# Mutating a helical minibinder against a Paenibacillus Hpt domain

The site on this Hpt domain-containing protein from Paenibacillus posed a mixed chemical problem. Leucine and valine side chains lay among asparagines, an aspartate and an arginine, so a binder had to cover greasy surface while accommodating the polar groups beside it.

Target sequence: MAELKKSKYKRLDMQAAIRRLGDNEVLYDTILHLFVNNHRSVSEEIRLELVAGNRESAIMAAHSFKGAALNVGVSELAGQADSIIRHITVAQLSAVQQLLNELDDQMKEFIELIVEANSK

Starting 74-residue binder: SQEEQIYRILGDLLESGDVSEEELKAAYEELLEDIEELEEAIDEAPEDDYPDPDYLKEILELIKQVVREIIASL

Predicted structure:
């Protein structure tokens, strides 16, 4: 948690998420780790659905990720999912490709921060 | 499976110390009670308080299932 303060992820968003979960840090950490495990490859999932022509499935994956990100208080990641959904909807696929690359980079950074925080 | 992930995560969080079986069971029972209270809070809350309440309740059900199984095994 302390290392996340140094990043673009707002500490107040995450503290609010913990409060919504009844101030139970074990529960929050469990949900946070599930978020990471379930969504670490979300950019690839969306990309594959788009390649397959499954635009609705790509949007559903981004929506699921957005909801999960909001529940753990990482509104920056939720905002990126929102941008991806909007661009898929209007068929601006070159912009979607760049947004997916950015999301992939930010997920890797977030995961590294969580791993670093837990190693202590 | 998600259940296996939850087992592993909870073990890492609650069993990573010199904790007796009795203390561990009490910790899991407290977690179960906190989840049940949270579920009631979600159902009673104004619409905007929980960003994705349906997904959250789904995850909470899975966590409760795993916690109950752990408690039964202790």
């Amino acid at each position: 948690m302390a290392e996340l303060k140094k990043s673009k992820y707002k500490r107040l968003d995450m503290q609010a998420a913990i409060r919504r979960l009844g101030d139970n840090e074990v529960l929050y950490d469990t949900i946070l780790h599930l978020f990471v495990n379930n969504h670490r490859s979300v950019s690839e999932e969306i990309r594959l659905e788009l390649v397959a022509g499954n635009r609705e499935s790509a949007i559903m994956a981004a929506h699921s990720f957005k909801g999960a990100a909001l529940n753990v208080g990482v509104s920056e990641l939720a905002g990126q999912a929102d941008s991806i959904i909007r661009h898929i909807t209007v068929a601006q696929l070159s912009a979607v490709q760049q947004l997916l690359n950015e999301l992939d980079d930010q997920m890797k950074e977030f995961i590294e921060l969580i791993v670093e925080a837990n190693s202590k | 499976s998600q259940e296996e992930q939850i087992y592993r995560i909870l073990g890492d969080l609650l069993e990573s110390g010199d904790v007796s079986e009795e203390e561990l069971k009490a910790a899991y029972e407290e977690l179960l009670e906190d989840i049940e209270e949270l579920e009631e809070a979600i159902d009673e809350a104004p619409e905007d308080d929980y960003p994705d309440p349906d997904y959250l309740k789904e995850i909470l059900e899975l966590i409760k299932q795993v916690v109950r199984e752990i408690i039964a095994s202790l």

Binder helix 1 ran along the target from V26 to N38, and helices 2 and 3 converged on target L21 and L27. The loop between those two helices reached target R20 and the stretch from G67 to N71.

Every structure and outcome here reflects a computational prediction, with nothing measured at the bench. Each step mutated the parent sequence, meaning the best binder up to that point.

## Step 1: I9→L and L31→A

Computed against the parent sequence, I9→L with L31→A was strongly negative for binding. In helix 1, I9 had spanned target T30, H33 and L34, whereas leucine kept only H33. In helix 2, alanine no longer reached target L27. Both mutations removed nonpolar contact, so either could have been responsible, and neither was kept.

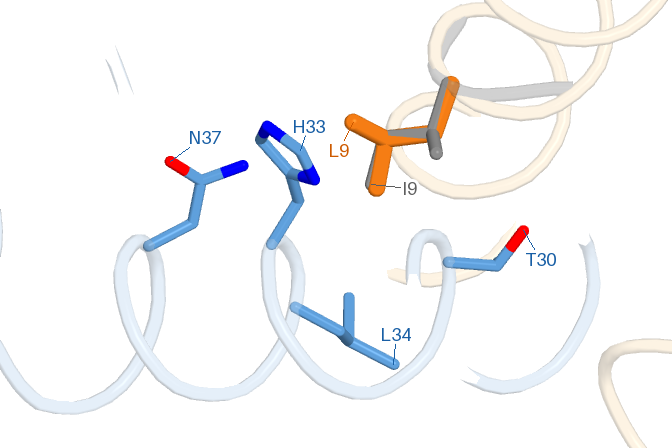
I9→L near target T30, H33, L34 and N37, with the old side chain gray, the new one orange and target residues blue. Each close-up shows one of several predicted models, with close polar atoms joined by dashes; the text follows the consensus of the predictions, so the two can differ.

## Step 2: I6→W, L13→N and D34→Y

The I6→W, L13→N and D34→Y variant was expected to bind much more weakly than the parent sequence. In helix 1, I6 had rested against target L34 and L13 against target D29, while D34 in helix 2 had hydrogen-bonded to target N24. The variant could not be placed reliably, leaving its contacts unknown. Added bulk or lost hydrophobic surface may have spoiled the fit, and it was dropped.

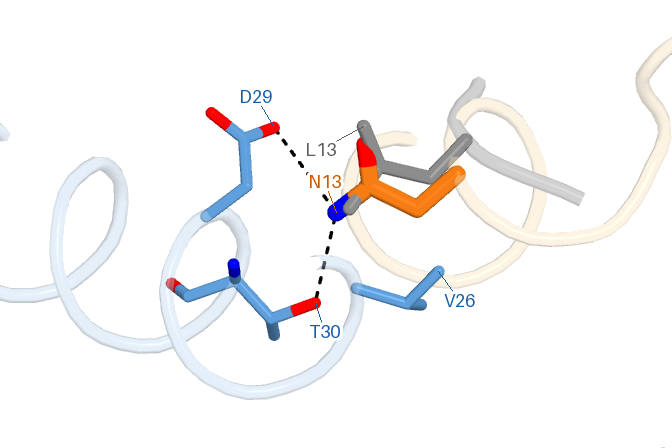
L13→N beside target V26, D29 and T30.

## Step 3: Q5→M, L31→I and Y50→K

Set against the parent sequence, Q5→M, L31→I and Y50→K gave inferior predicted binding. Methionine stayed against target N37 without glutamine's hydrogen bond, and binder position 31 shifted from target L27 to V26. In the loop, Y50 had lain against target R20 and hydrogen-bonded to its backbone. Lysine did neither, perhaps repelled by the like charge, and binder P51 also lost R20. The parent was retained.

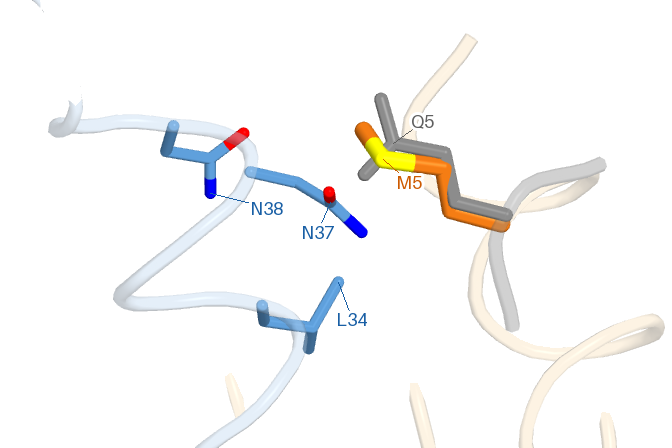
Q5→M with target L34, N37 and N38.

## Step 4: D34→W and L56→N

Relative to the parent sequence, D34→W with L56→N seemed to strongly disfavor the modelled complex. D34 had supplied the hydrogen bond to target N24, and L56 in helix 3 had covered target L21. No dependable arrangement emerged for the variant. An oversized ring or an amide facing leucine could each explain this, and both were discarded.

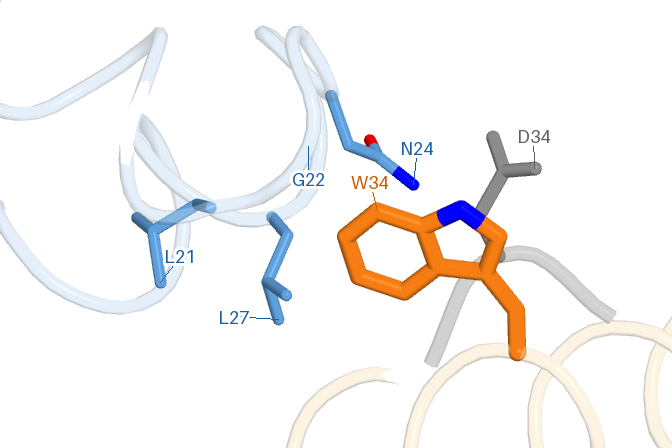
D34→W near target L21, G22, N24 and L27.

## Step 5: L56→I and I63→Y

In the L56→I and I63→Y variant, predicted recognition of the target was far poorer. These helix 3 positions had met target L21 and T30 respectively, but the new complex was too uncertain to read. Tyrosine may have been too large, although isoleucine's different branching could also have mattered. The parent sequence stood.

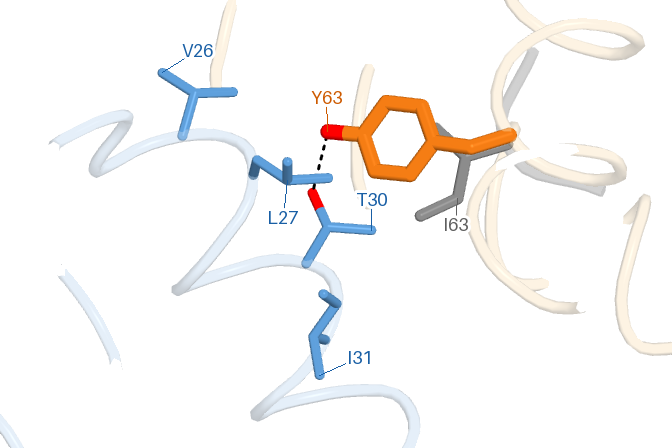
I63→Y among target V26, L27, T30 and I31.

## Step 6: E33→R and D49→E

With E33→R and D49→E, predicted binding improved. Binder position 33 in helix 2 made no lasting target contact before or after, and loop position 49 only grazed target R20 with either acid. The contacts did not explain the gain. Both mutations entered the parent sequence.

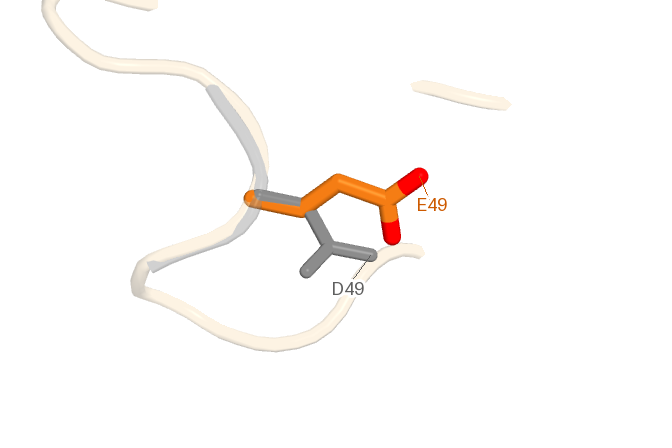
D49→E, with no target residue near enough to be drawn.

## Step 7: L13→K, E49→L and L56→E

Computed against the new parent sequence, L13→K, E49→L and L56→E were strongly negative for binding. L13 had contacted target D29, E49 had brushed target R20, and L56 had covered target L21. The variant found no trustworthy placement, so any salt bridge from lysine to D29 remained speculation. A carboxylate facing leucine was one plausible cost. None was carried forward.

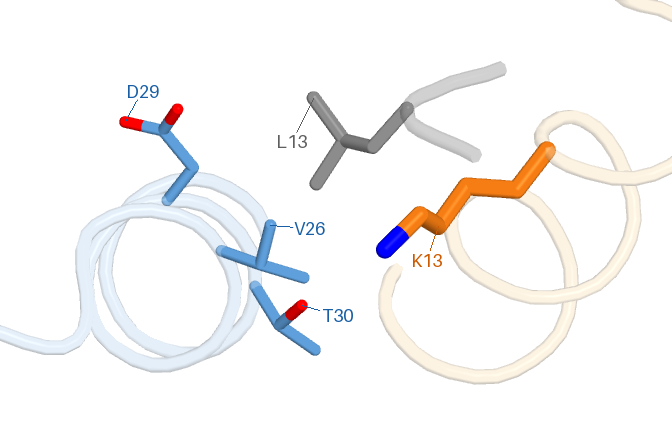
L13→K, with the variant laid onto the earlier design's pose, near target V26, D29 and T30.

## Step 8: Q2→T, Q5→H and D52→Q

The Q2→T, Q5→H and D52→Q variant was expected to bind more weakly than the parent sequence. Threonine lost the hydrogen bond to target N38, and histidine touched target N37 without bonding to it. In the loop, Q52 stayed against target G67 but lacked the backbone hydrogen bond to target N71. These polar losses probably outweighed a new contact between binder L13 and target V26, and the set was dropped.

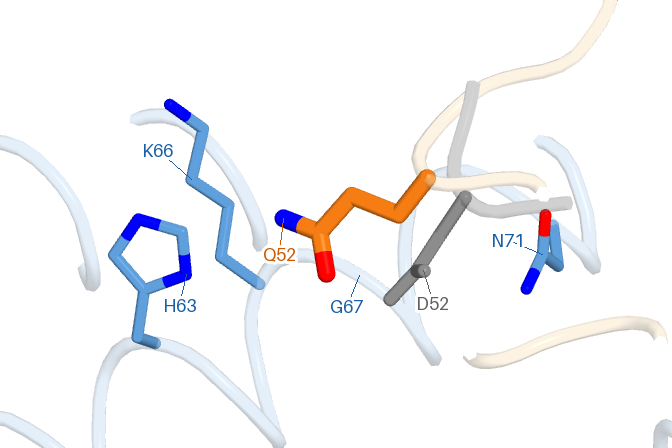
D52→Q with target H63, K66, G67 and N71.

## Step 9: L31→A and I59→M

Set against the parent sequence, L31→A with I59→M gave far inferior predicted binding. Alanine again gave up target L27. Position 59 in helix 3 traded glancing contact with target I31 and L34 for equally light contact with L34 and N38. Binder I63 gained target L34, but binder Q5 lost its hydrogen bond to target N37. The pair was rejected; together with step 1, it suggested that binder position 31 needed reach, though L31→A was never tested alone.

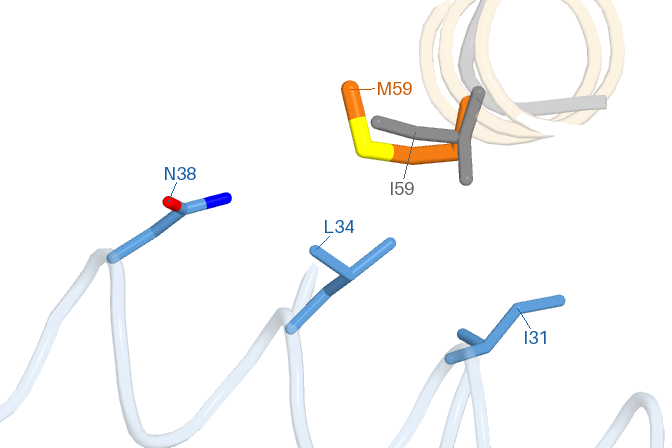
I59→M near target I31, L34 and N38.

## Step 10: L56→F and I63→M

Relative to the parent sequence, L56→F with I63→M appeared to strongly disfavor the computed complex. Phenylalanine kept target L21 and added I31 and N71, while methionine kept target T30 and added L27. Elsewhere, binder Q5 lost its close packing with target N37, and binder I35 left target L27. The enlarged face of helix 3 may have displaced the other helices. Neither mutation was kept.

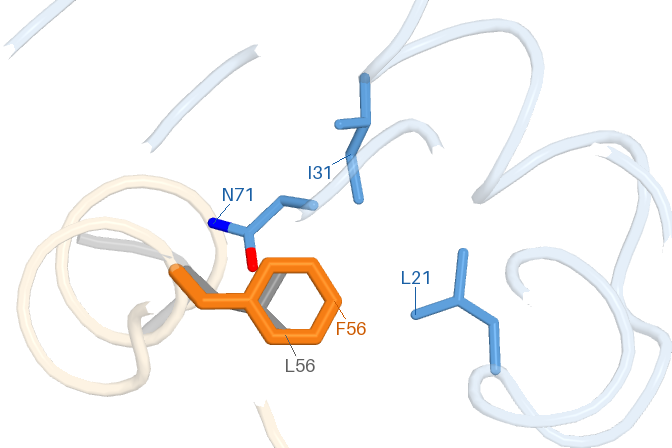
L56→F among target L21, I31 and N71.

## Step 11: I9→T, L38→E and E49→D

In the I9→T, L38→E and E49→D variant, modelled recognition was poorer. Threonine held target T30 and H33 but lost L34. Position 38 in helix 2 still met target L21, now with a charged side chain that was probably costly to desolvate. The restored D49 skimmed target R20 as glutamate had. The parent sequence was unchanged.

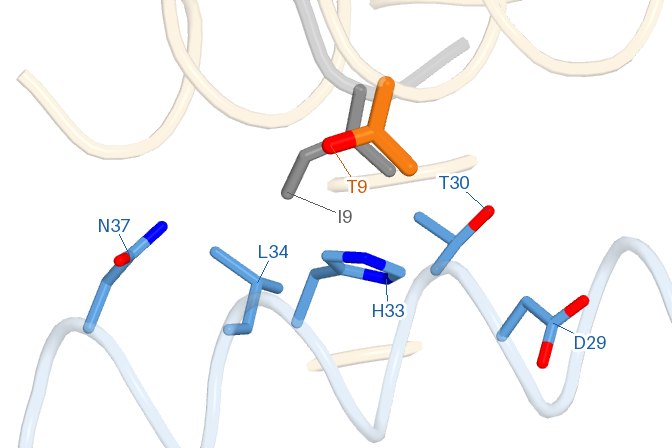
I9→T beside target D29, T30, H33, L34 and N37.

## Step 12: D34→A, Y50→H and P51→L

With D34→A, Y50→H and P51→L, predicted binding worsened sharply. Alanine still touched target N24 and histidine still touched target R20, but both hydrogen bonds were gone. Position 51 kept target R20 and exchanged L70 for N71, while binder L31 gained target V26. Lost hydrogen bonds and a loop loosened without proline were plausible causes, and the variant was set aside.

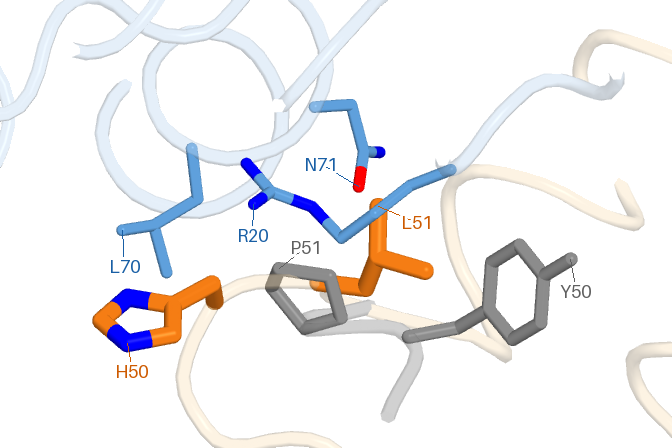
P51→L and Y50→H with target R20, L70 and N71.

## Step 13: E37→A, L38→V and Y55→G

Computed against the parent sequence, E37→A, L38→V and Y55→G were positive for binding. Position 37 in helix 2 had no persistent target contact in either form, and valine preserved leucine's contact with target L21. In helix 3, Y55 had leaned on target A68, whereas glycine only grazed target N71.

New packing appeared between binder L13 and target V26, binder D34 and target N24, and binder I63 and target I31. Smaller side chains may have let the helices settle closer, though no mutation could be credited alone. All three joined the parent sequence.

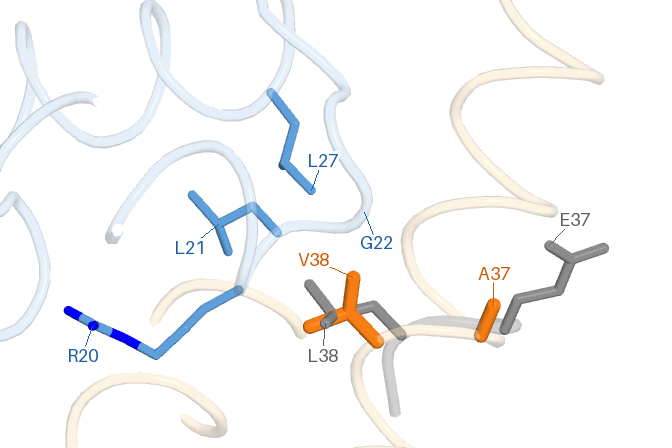
L38→V and E37→A near target R20, L21, G22 and L27.

## Step 14: V38→A and Y50→L

The V38→A and Y50→L variant was expected to bind much more weakly than the updated parent sequence. Alanine still met target L21, and binder L56 gained target N71. Leucine lay against target R20 but had no hydroxyl to offer its backbone. That missing hydrogen bond was a likely cost, possibly alongside thinner coverage of L21. Both mutations were dropped.

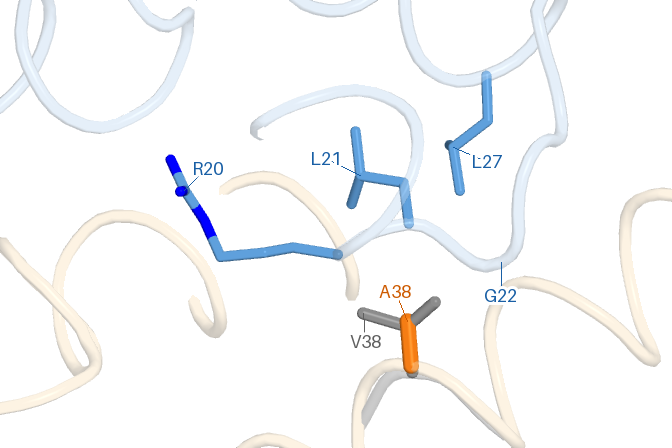
V38→A with target R20, L21, G22 and L27.

## Step 15: L13→V, E49→K and D52→T

Set against the parent sequence, L13→V, E49→K and D52→T gave inferior computed binding. Valine kept target V26 but fell short of D29, and lysine brushed target R20 as glutamate had, now pairing like charges. Threonine retained target G67 and formed a hydrogen bond to N71 in place of the backbone one, while binder L56 also reached N71. Shorter reach or charge repulsion may have been responsible, and the parent stayed.

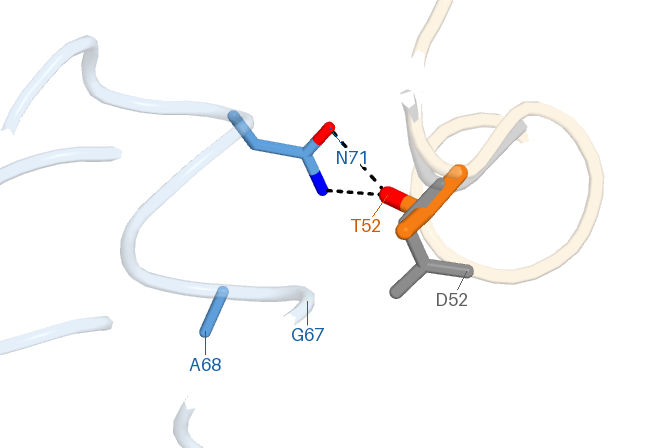
D52→T beside target G67, A68 and N71.

## Step 16: L10→H, L31→M and L60→F

Relative to the parent sequence, L10→H, L31→M and L60→F seemed to disfavor the predicted complex. In helix 1, histidine replaced leucine's packing against target T30 with a hydrogen bond. Both other positions kept target L27, with methionine adding target V26 and phenylalanine, in helix 3, adding target L21 and I31. However, binder L13 lost target V26 and D29, and binder L14 lost V26, suggesting that helix 1 had been nudged away. The variant was not kept.

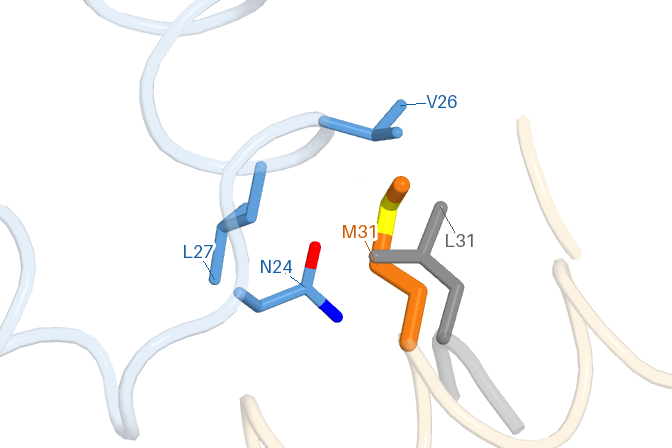
L31→M near target N24, V26 and L27.

## Step 17: L10→E and P51→I

In the L10→E and P51→I variant, predicted recognition was far poorer. Glutamate abandoned target T30, and isoleucine kept target L70 but lost R20. Helix 1 appeared to shift: binder Q2 gained target L34, and Q5 gained target H33 and L34 as binder I9 lost both. Q5 also lost its hydrogen bond to target N37. A charge at a packed position or an altered loop could have been the cause, and the parent sequence was retained.

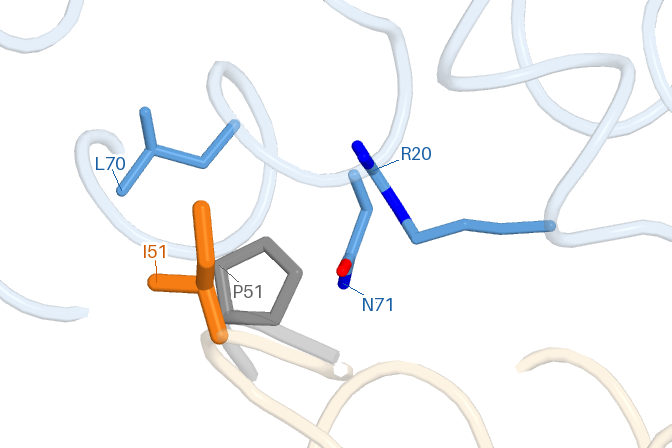
P51→I with target R20, L70 and N71.

## The final design and what this target wants

The best design came from step 13 and carried E33→R, E37→A, L38→V, D49→E and Y55→G. Its predicted binding was far better than that of the start, and its interface was modelled with confidence.

Final sequence: SQEEQIYRILGDLLESGDVSEEELKAAYEELLRDIEAVEEAIDEAPEDEYPDPDGLKEILELIKQVVREIIASL

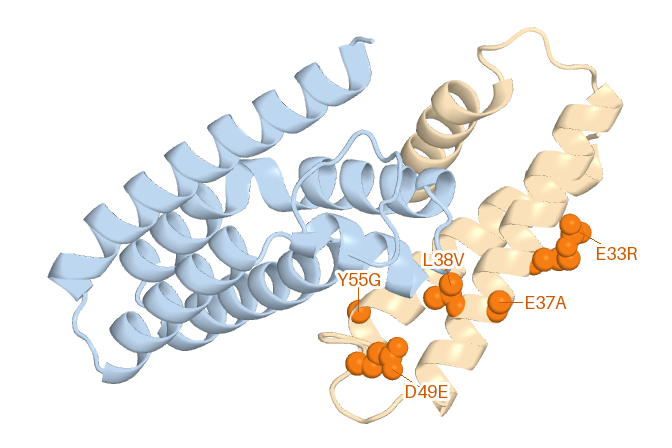
The whole final complex, with the target pale blue, the binder pale orange and side chains that differ from the start as orange spheres.

The predictions favored a face of medium-sized aliphatic side chains. Binder I6, I9, L10 and I63 covered the target patch of T30, I31, H33 and L34, and binder L13 and L14 covered target V26. Binder L31, I35 and L60 surrounded target L27, while binder V38 and L56 met target L21.

Around that face, they favored hydrogen bonds from binder Q2 to target N38, Q5 to target N37, D34 to target N24, Y50 to the backbone of target R20, and the D52 backbone to target N71. Proline at binder position 51 held the loop against target R20 and L70. Smaller residues at binder positions 37, 38 and 55 were favored as a group, as was the R33 and E49 pair.

Because mutations always came in combination, the preference at any single position remained an inference. The predictions argued against putting polar or charged groups into the aliphatic face, shortening binder L31, replacing Y50 or P51, and giving up the surrounding hydrogen bonds. They also disfavored variants with large aromatic rings at binder positions 6, 34, 56, 60 or 63, even where the ring touched more of the target.